The target is a SnoaL-like domain-containing protein.

Target sequence: MHFDPRTQAALREAGLSEEEIRSASDAVTDAVRRDAEALESFFEDGPVYSDMDRAHSSDDVHEHEVEYLDLYTHGGDLRGYLRFDSWGAYVEDGRVLSEEKVELTLGPTVHGRVRFARGPDALR

Starting binder sequence: SPGFYENAIEREFFKIKDFKESNGVILTQKEEKIILVIVLIKDMRKYGVPPPQKLIDYLEKNQ

Every structure described here, and every gain, loss or neutral effect, is a computational estimate rather than a measurement.

## Round 1: Lys54→Tyr

Q: Is Lys54→Tyr likely to reinforce the starting binder's interaction with the target?

A: No, it likely undermines it. In binder helix 3, Lys54 forms a salt bridge with target Glu20, hydrogen-bonds to the Gly15 backbone and lies against Leu16. Tyrosine cannot be placed reliably, so a poor fit for its ring is only a guess. The starting design remains the current lead.

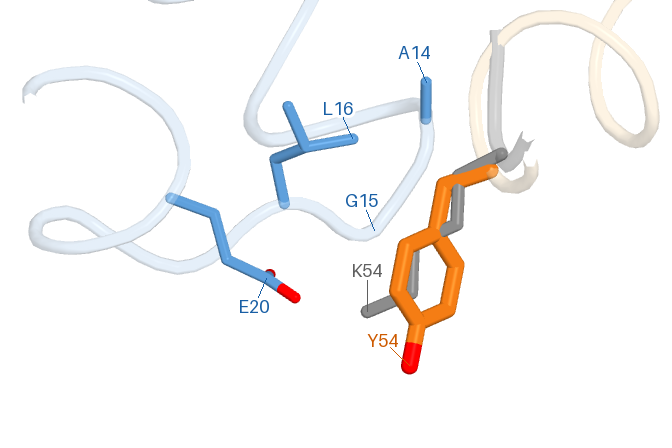
Lys54→Tyr beside target Gly15, Leu16 and Glu20, with the old side chain gray, the new one orange and target residues blue. Only one of the repeated predictions is pictured each time, with dashes for its possible hydrogen bonds; the description keeps to bonds found in a majority of the models.

## Round 2: Lys54→Arg

Q: Could Lys54→Arg weaken the interaction?

A: Yes, it is predicted to. Arginine keeps the positive charge that pairs with target Glu20, yet its modelled position is uncertain. Charge alone appears insufficient, and arginine's broad tip may fit less well than slender lysine.

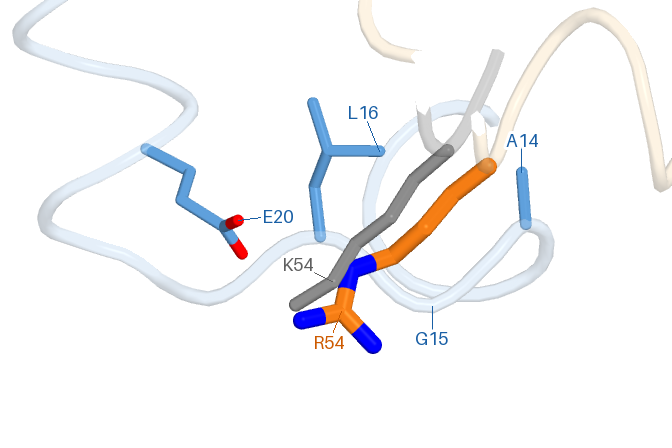
Lys54→Arg beside target Gly15, Leu16 and Glu20.

## Round 3: Ile38→Arg

Q: Is the Ile38→Arg variant predicted to improve on the current lead?

A: Yes, it is an improvement and is carried forward. Neither side chain at this helix 2 position touches the target consistently. Elsewhere, binder Asn7 gains a hydrogen bond to the backbone of target His2, and binder Ile9 settles against target His2 and Phe3, suggesting an indirect benefit.

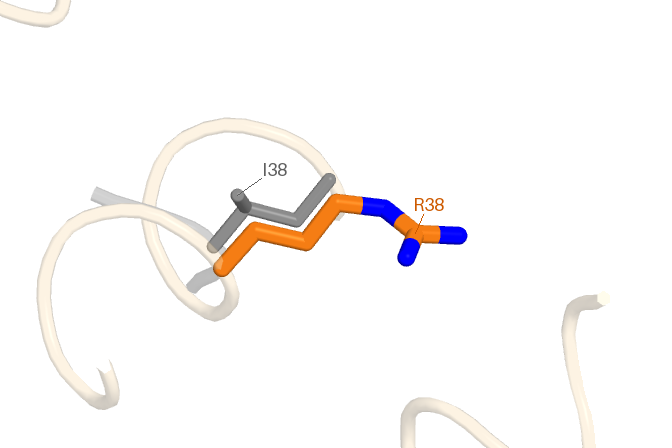
Ile38→Arg, with no target residue close enough to draw.

## Round 4: Ile41→Val

Q: Which label fits Ile41→Val: beneficial, detrimental or neutral?

A: Beneficial, by prediction, so it joins the current lead. This helix 2 position also lacks steady target contact before and after. Binder Phe4, Val37 and Met44 gain packing against target Tyr72, Ala10 and Ala24 respectively, while binder Ile9 and Asp43 let go of target His2. The smaller side chain may let the helix settle differently.

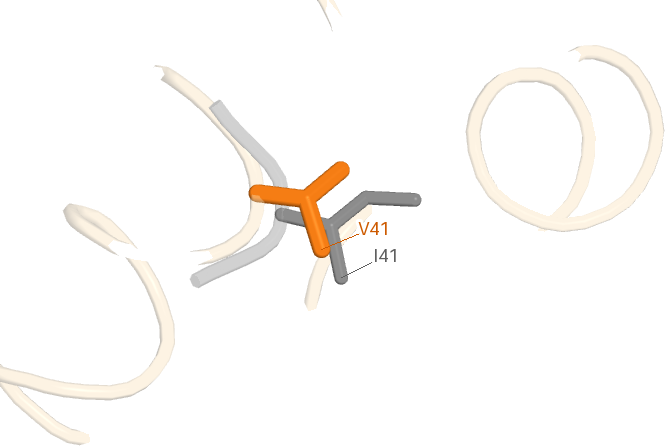
Ile41→Val, with no target residue within drawing range.

## Round 5: Met44→Val

Q: Would Met44→Val make the binder hold the target any differently?

A: Yes, predicted binding is far weaker. Met44 reaches from helix 2 to target Ala24 and Val28. Valine keeps Val28 but trades Ala24 for target Phe3, and contacts gained elsewhere do not compensate. A short, β-branched residue probably lacks the necessary reach, and it also suits helices less well.

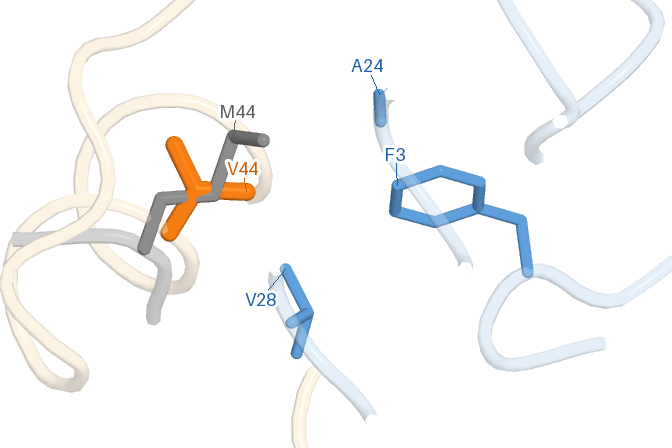
Met44→Val among target Phe3, Ala24 and Val28.

## Round 6: Lys33→His

Q: Is the interaction likely to be reinforced by Lys33→His?

A: No, it is likely left as is. Lys33, in helix 2, rests against target Ala10 and Glu13 and forms a salt bridge with the latter. Histidine offers a hydrogen bond instead and also touches target Ala9, apparently an even trade. Lysine stays.

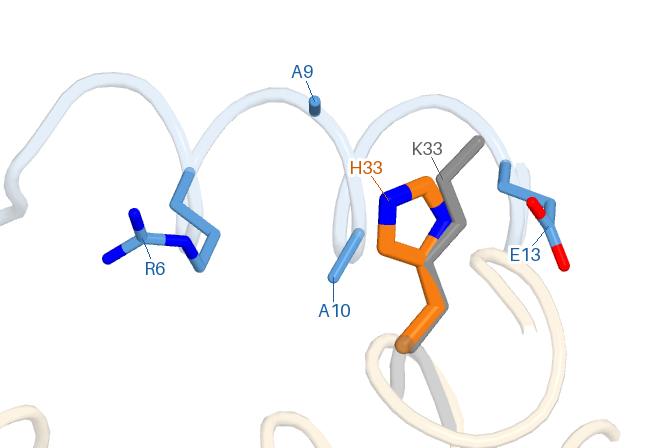
Lys33→His near target Ala9, Ala10 and Glu13.

## Round 7: Leu55→Phe

Q: Could Leu55→Phe weaken the interaction?

A: Yes, it likely weakens it greatly. From helix 3, both residues contact target Leu11 and Leu16, but with phenylalanine, binder Phe4 loses target Tyr72 and binder Met44 loses target Ala24. The rigid ring may be too bulky for this hydrophobic patch, shifting the rest of the binder.

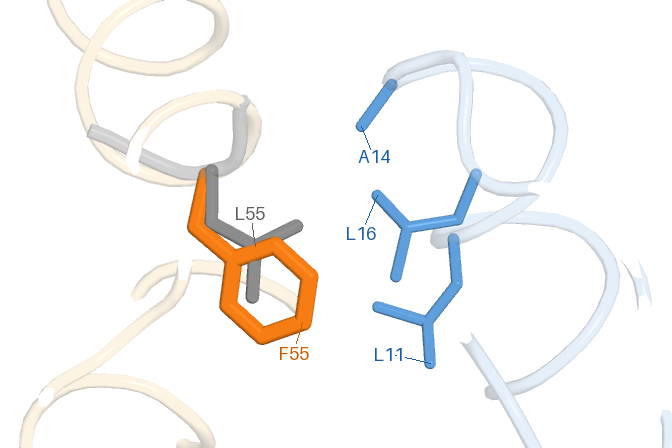
Leu55→Phe against target Leu11, Ala14 and Leu16.

## Round 8: Lys33→Tyr

Q: Is Lys33→Tyr predicted to be an improvement on the current lead?

A: No, it is roughly equal and is not kept. Tyrosine gives up the salt bridge but lies across target Ala9, Ala10 and Glu13. Broader packing on this target helix may offset the lost charge pair.

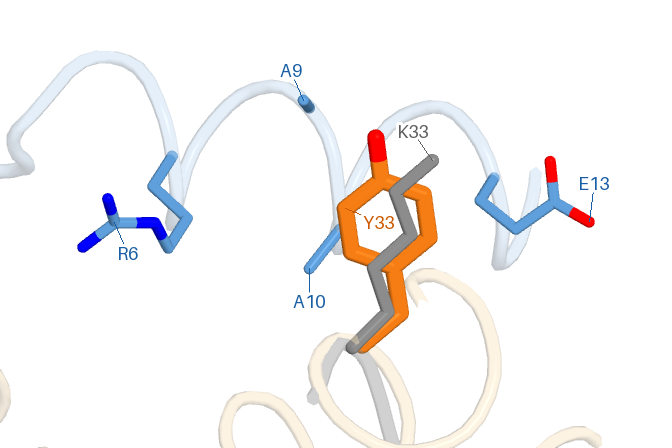
Lys33→Tyr near target Ala9, Ala10 and Glu13.

## Round 9: Gly3→Leu

Q: Is Gly3→Leu best labelled beneficial, detrimental or neutral?

A: Neutral, as computed. Neither residue in this binder loop engages the target steadily, so the added hydrophobic side chain seems to have no partner. Binder Tyr47 gains contact with target Asp35 without evident benefit, and glycine remains.

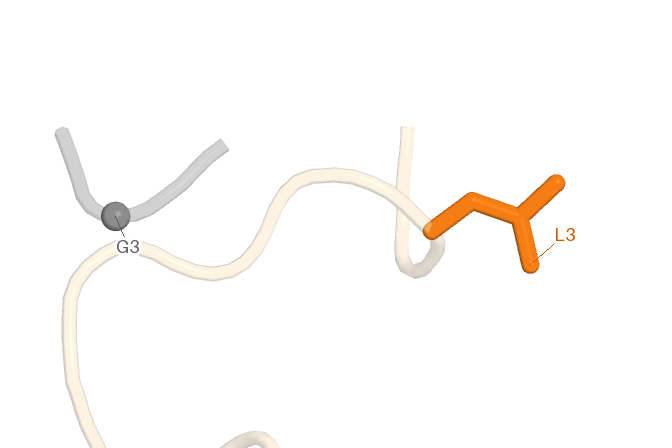
Gly3→Leu, with the old binder laid onto the new pose and no target residue close enough to draw.

## Round 10: Leu55→Met

Q: Would Leu55→Met change how the binder holds the target?

A: No, predicted binding is essentially the same. Methionine preserves the packing against target Leu11 and Leu16, probably because its flexible chain can adapt to the space leucine fills. The current lead keeps leucine.

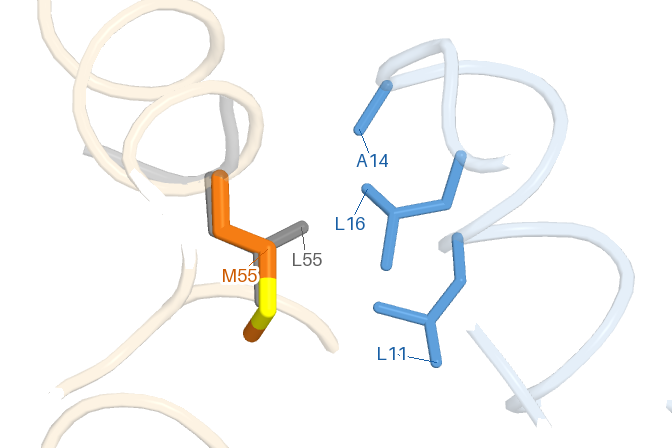
Leu55→Met against target Leu11, Ala14 and Leu16.

## Round 11: Phe4→Ser

Q: Is Phe4→Ser likely to reinforce the interaction?

A: No, it likely leaves it unchanged. Phe4, in a binder loop, leans on target Tyr72 and His74, whereas serine makes no lasting contact. That aromatic packing therefore seems to contribute little, although phenylalanine stays in the current lead.

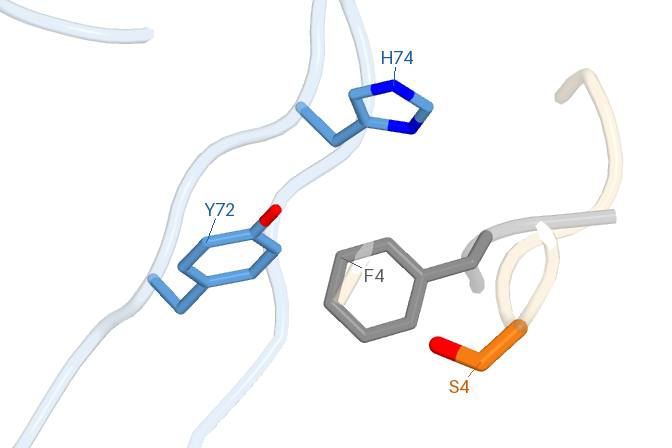
Phe4→Ser near target Tyr72 and His74.

## Round 12: Leu55→Tyr

Q: Could the interaction be weakened by Leu55→Tyr?

A: Yes, and the predicted loss is large. No dependable placement emerges for tyrosine, so its contacts are unknown. Together with phenylalanine, it suggests that the patch at target Leu11 and Leu16 accommodates aliphatic chains much better than rings.

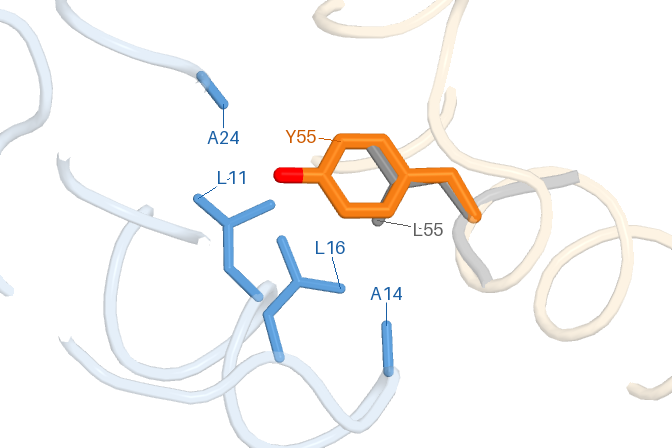
Leu55→Tyr with target Leu11, Ala14, Leu16 and Ala24.

## Round 13: Asp43→His

Q: Is the Asp43→His variant predicted to surpass the current lead?

A: Yes, by a wide margin, and it is carried forward. Asp43, in helix 2, only grazes target Val28, whereas histidine hydrogen-bonds to the backbone of target Gly76. Binder Ala8 gains a backbone-to-backbone hydrogen bond with target Gly75 and swaps its hydrogen bond to target Asp77 for packing. Binder Glu10 forms a salt bridge with target Arg6, while binder Phe4 leaves target Tyr72.

Histidine may secure this target loop, whose glycines leave the backbone accessible. Removing a negative charge near target Asp77 could also help.

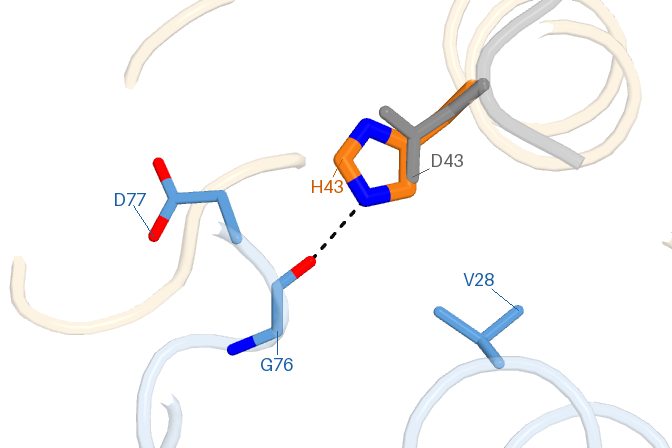
Asp43→His beside target Val28, Gly76 and Asp77.

## Round 14: Lys33→Tyr

Q: With binder His43 in place, is Lys33→Tyr beneficial, detrimental or neutral?

A: Neutral in the prediction, so lysine stays. Tyrosine again exchanges the salt bridge to target Glu13 for added packing against Ala9. Binder Tyr58 also loses its hydrogen bond to that glutamate, at no apparent net cost.

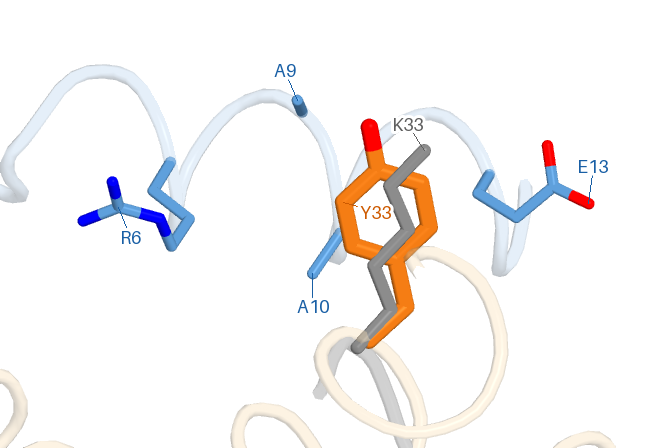
Lys33→Tyr alongside target Ala9, Ala10 and Glu13.

## Round 15: Val37→Lys

Q: Would the Val37→Lys variant bind any differently from the current lead?

A: Yes, it is expected to bind far more weakly. Val37, in helix 2, sits against target Ala10. Lysine keeps that contact and adds a salt bridge to target Glu13, but binder Lys30 loses its own bridge to Glu13, and binder Ala8 parts from target Gly75 and Asp77. The new charge pair may merely replace an existing one while the longer chain disturbs the fit.

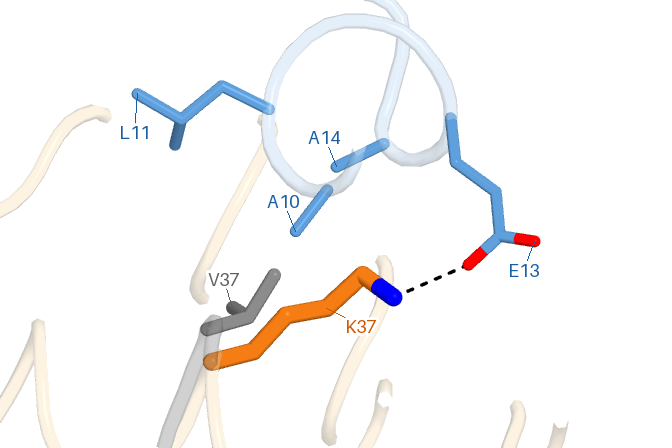
Val37→Lys facing target Ala10, Leu11, Glu13 and Ala14.

## Round 16: Asn7→Tyr

Q: Is the interaction likely to be reinforced by Asn7→Tyr?

A: No, it is likely undermined. Asn7, in a binder loop, hydrogen-bonds to the backbone of target His2. Tyrosine instead spreads over target His2, Phe3, Asp4 and Gly75. Despite some gains elsewhere, binder Phe14 loses target Arg6 and binder Tyr47 loses target Leu78. Wider contact apparently cannot repay these losses and the missing hydrogen bond.

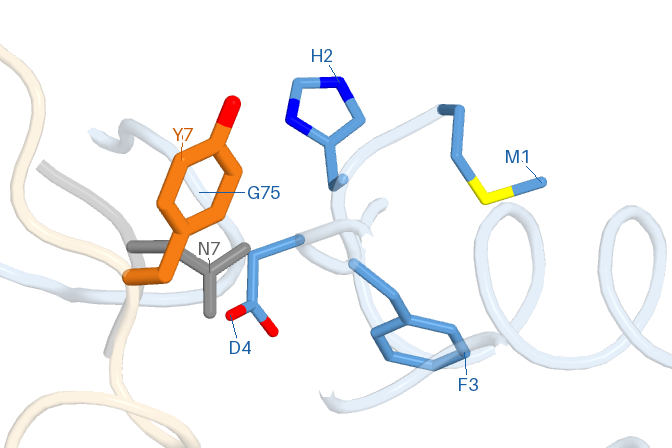
Asn7→Tyr among target His2, Phe3, Asp4 and Gly75.

## Round 17: Phe14→Tyr

Q: Could Phe14→Tyr weaken the interaction?

A: Yes, weakening is predicted. Phe14, in helix 1, lies against target Arg6, and tyrosine replaces that packing with a hydrogen bond. Arg6 switches its salt bridge from binder Glu10 to Glu32 and sits near the like charge of binder Lys17. Binder Ala8 also loses its bond to target Gly75. The added hydroxyl seems to upset a favorable arrangement around the arginine.

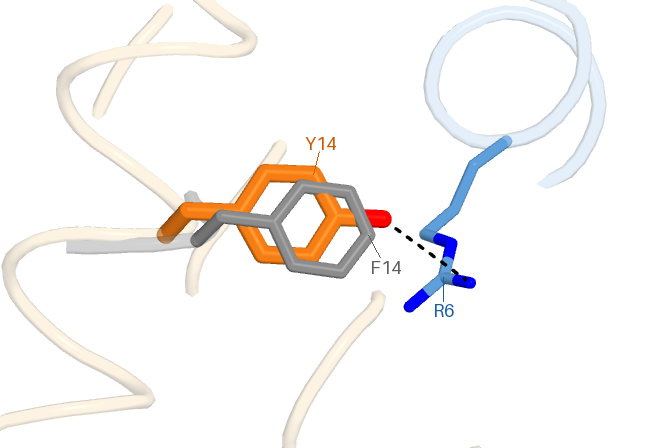
Phe14→Tyr next to target Arg6.

## Round 18: Lys54→Met

Q: Is Lys54→Met predicted to improve on the current lead?

A: No, it is roughly equal and is not adopted. Methionine rests on target Gly15 and Leu16 without the backbone hydrogen bond or the Glu20 salt bridge. Since tyrosine and arginine fare worse, albeit in the starting design, a slim, flexible shape may matter more here than charge.

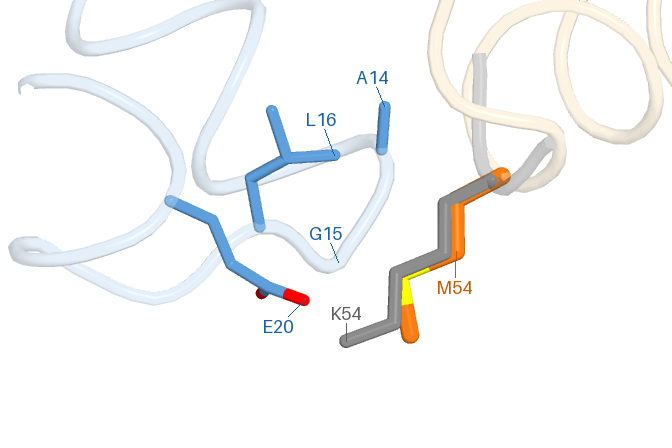
Lys54→Met beside target Gly15, Leu16 and Glu20.

## Round 19: Tyr47→Ile

Q: Which label suits Tyr47→Ile: beneficial, detrimental or neutral?

A: Detrimental, as modelled. Tyr47, in helix 2, spans target Val32 in a helix and Leu78 in a loop. Isoleucine touches only the target helix, at Val28, Ala31 and Val32, and binder Ala8 loses target Gly75 and Asp77. Tyrosine's reach probably helps keep that loop engaged.

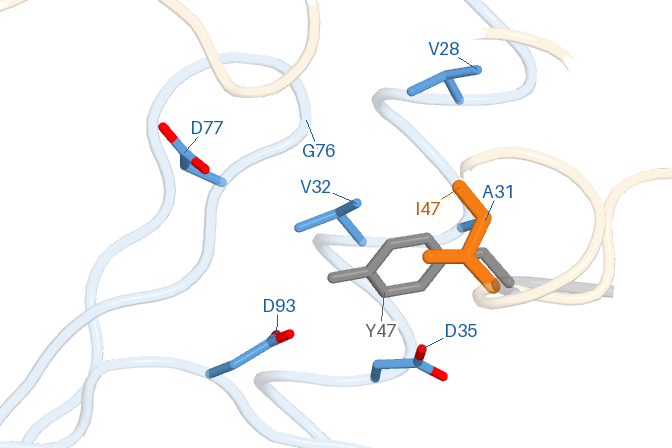
Tyr47→Ile near target Val28, Ala31, Val32 and Asp77.

## What this target wants from a binder

The best design overall carries Ile38→Arg + Ile41→Val + Asp43→His. It is predicted to bind far better than the start, with a confidently modelled interface.

Final sequence: SPGFYENAIEREFFKIKDFKESNGVILTQKEEKIILVRVLVKHMRKYGVPPPQKLIDYLEKNQ

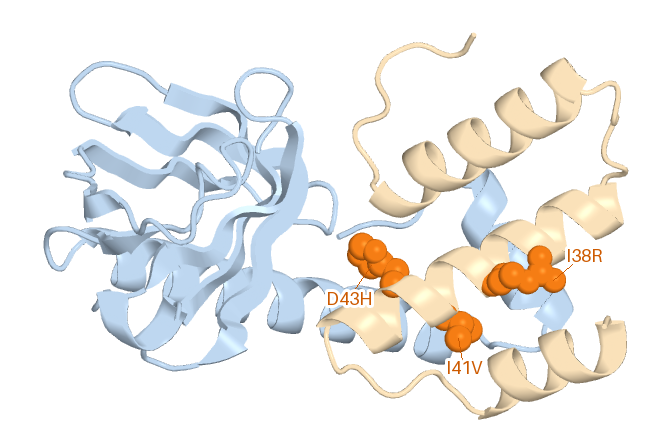
The final complex, with the target pale blue, the binder pale orange and the side chains changed by Ile38→Arg + Ile41→Val + Asp43→His as orange spheres.

The predictions favor a hydrophobic center with closely matched side chains: compact Val37 against target Ala10, long Met44 against target Ala24 and Val28, Tyr47 spanning target Val32 and Leu78, and leucine or methionine at 55 against target Leu11 and Leu16. Binder Leu36 and Leu40 also sit in this center but are untested.

Around it, they favor hydrogen bonds to the target's backbone, from binder His43 to Gly76, Ala8 to Gly75 and Asn7 to His2, with binder Phe14 and Glu10 holding target Arg6. Binder Arg38 and Val41 appear to help indirectly. Binder positions 3, 4 and 33 tolerate the substitutions tried, and 54 accepts lysine or methionine.

On the binder, the predictions argue against aromatic rings at 55, tyrosine or arginine at 54, short branched residues at 44 and 47, lysine at 37, and tyrosine at 7 or 14. A new contact is best judged alongside the ones it displaces.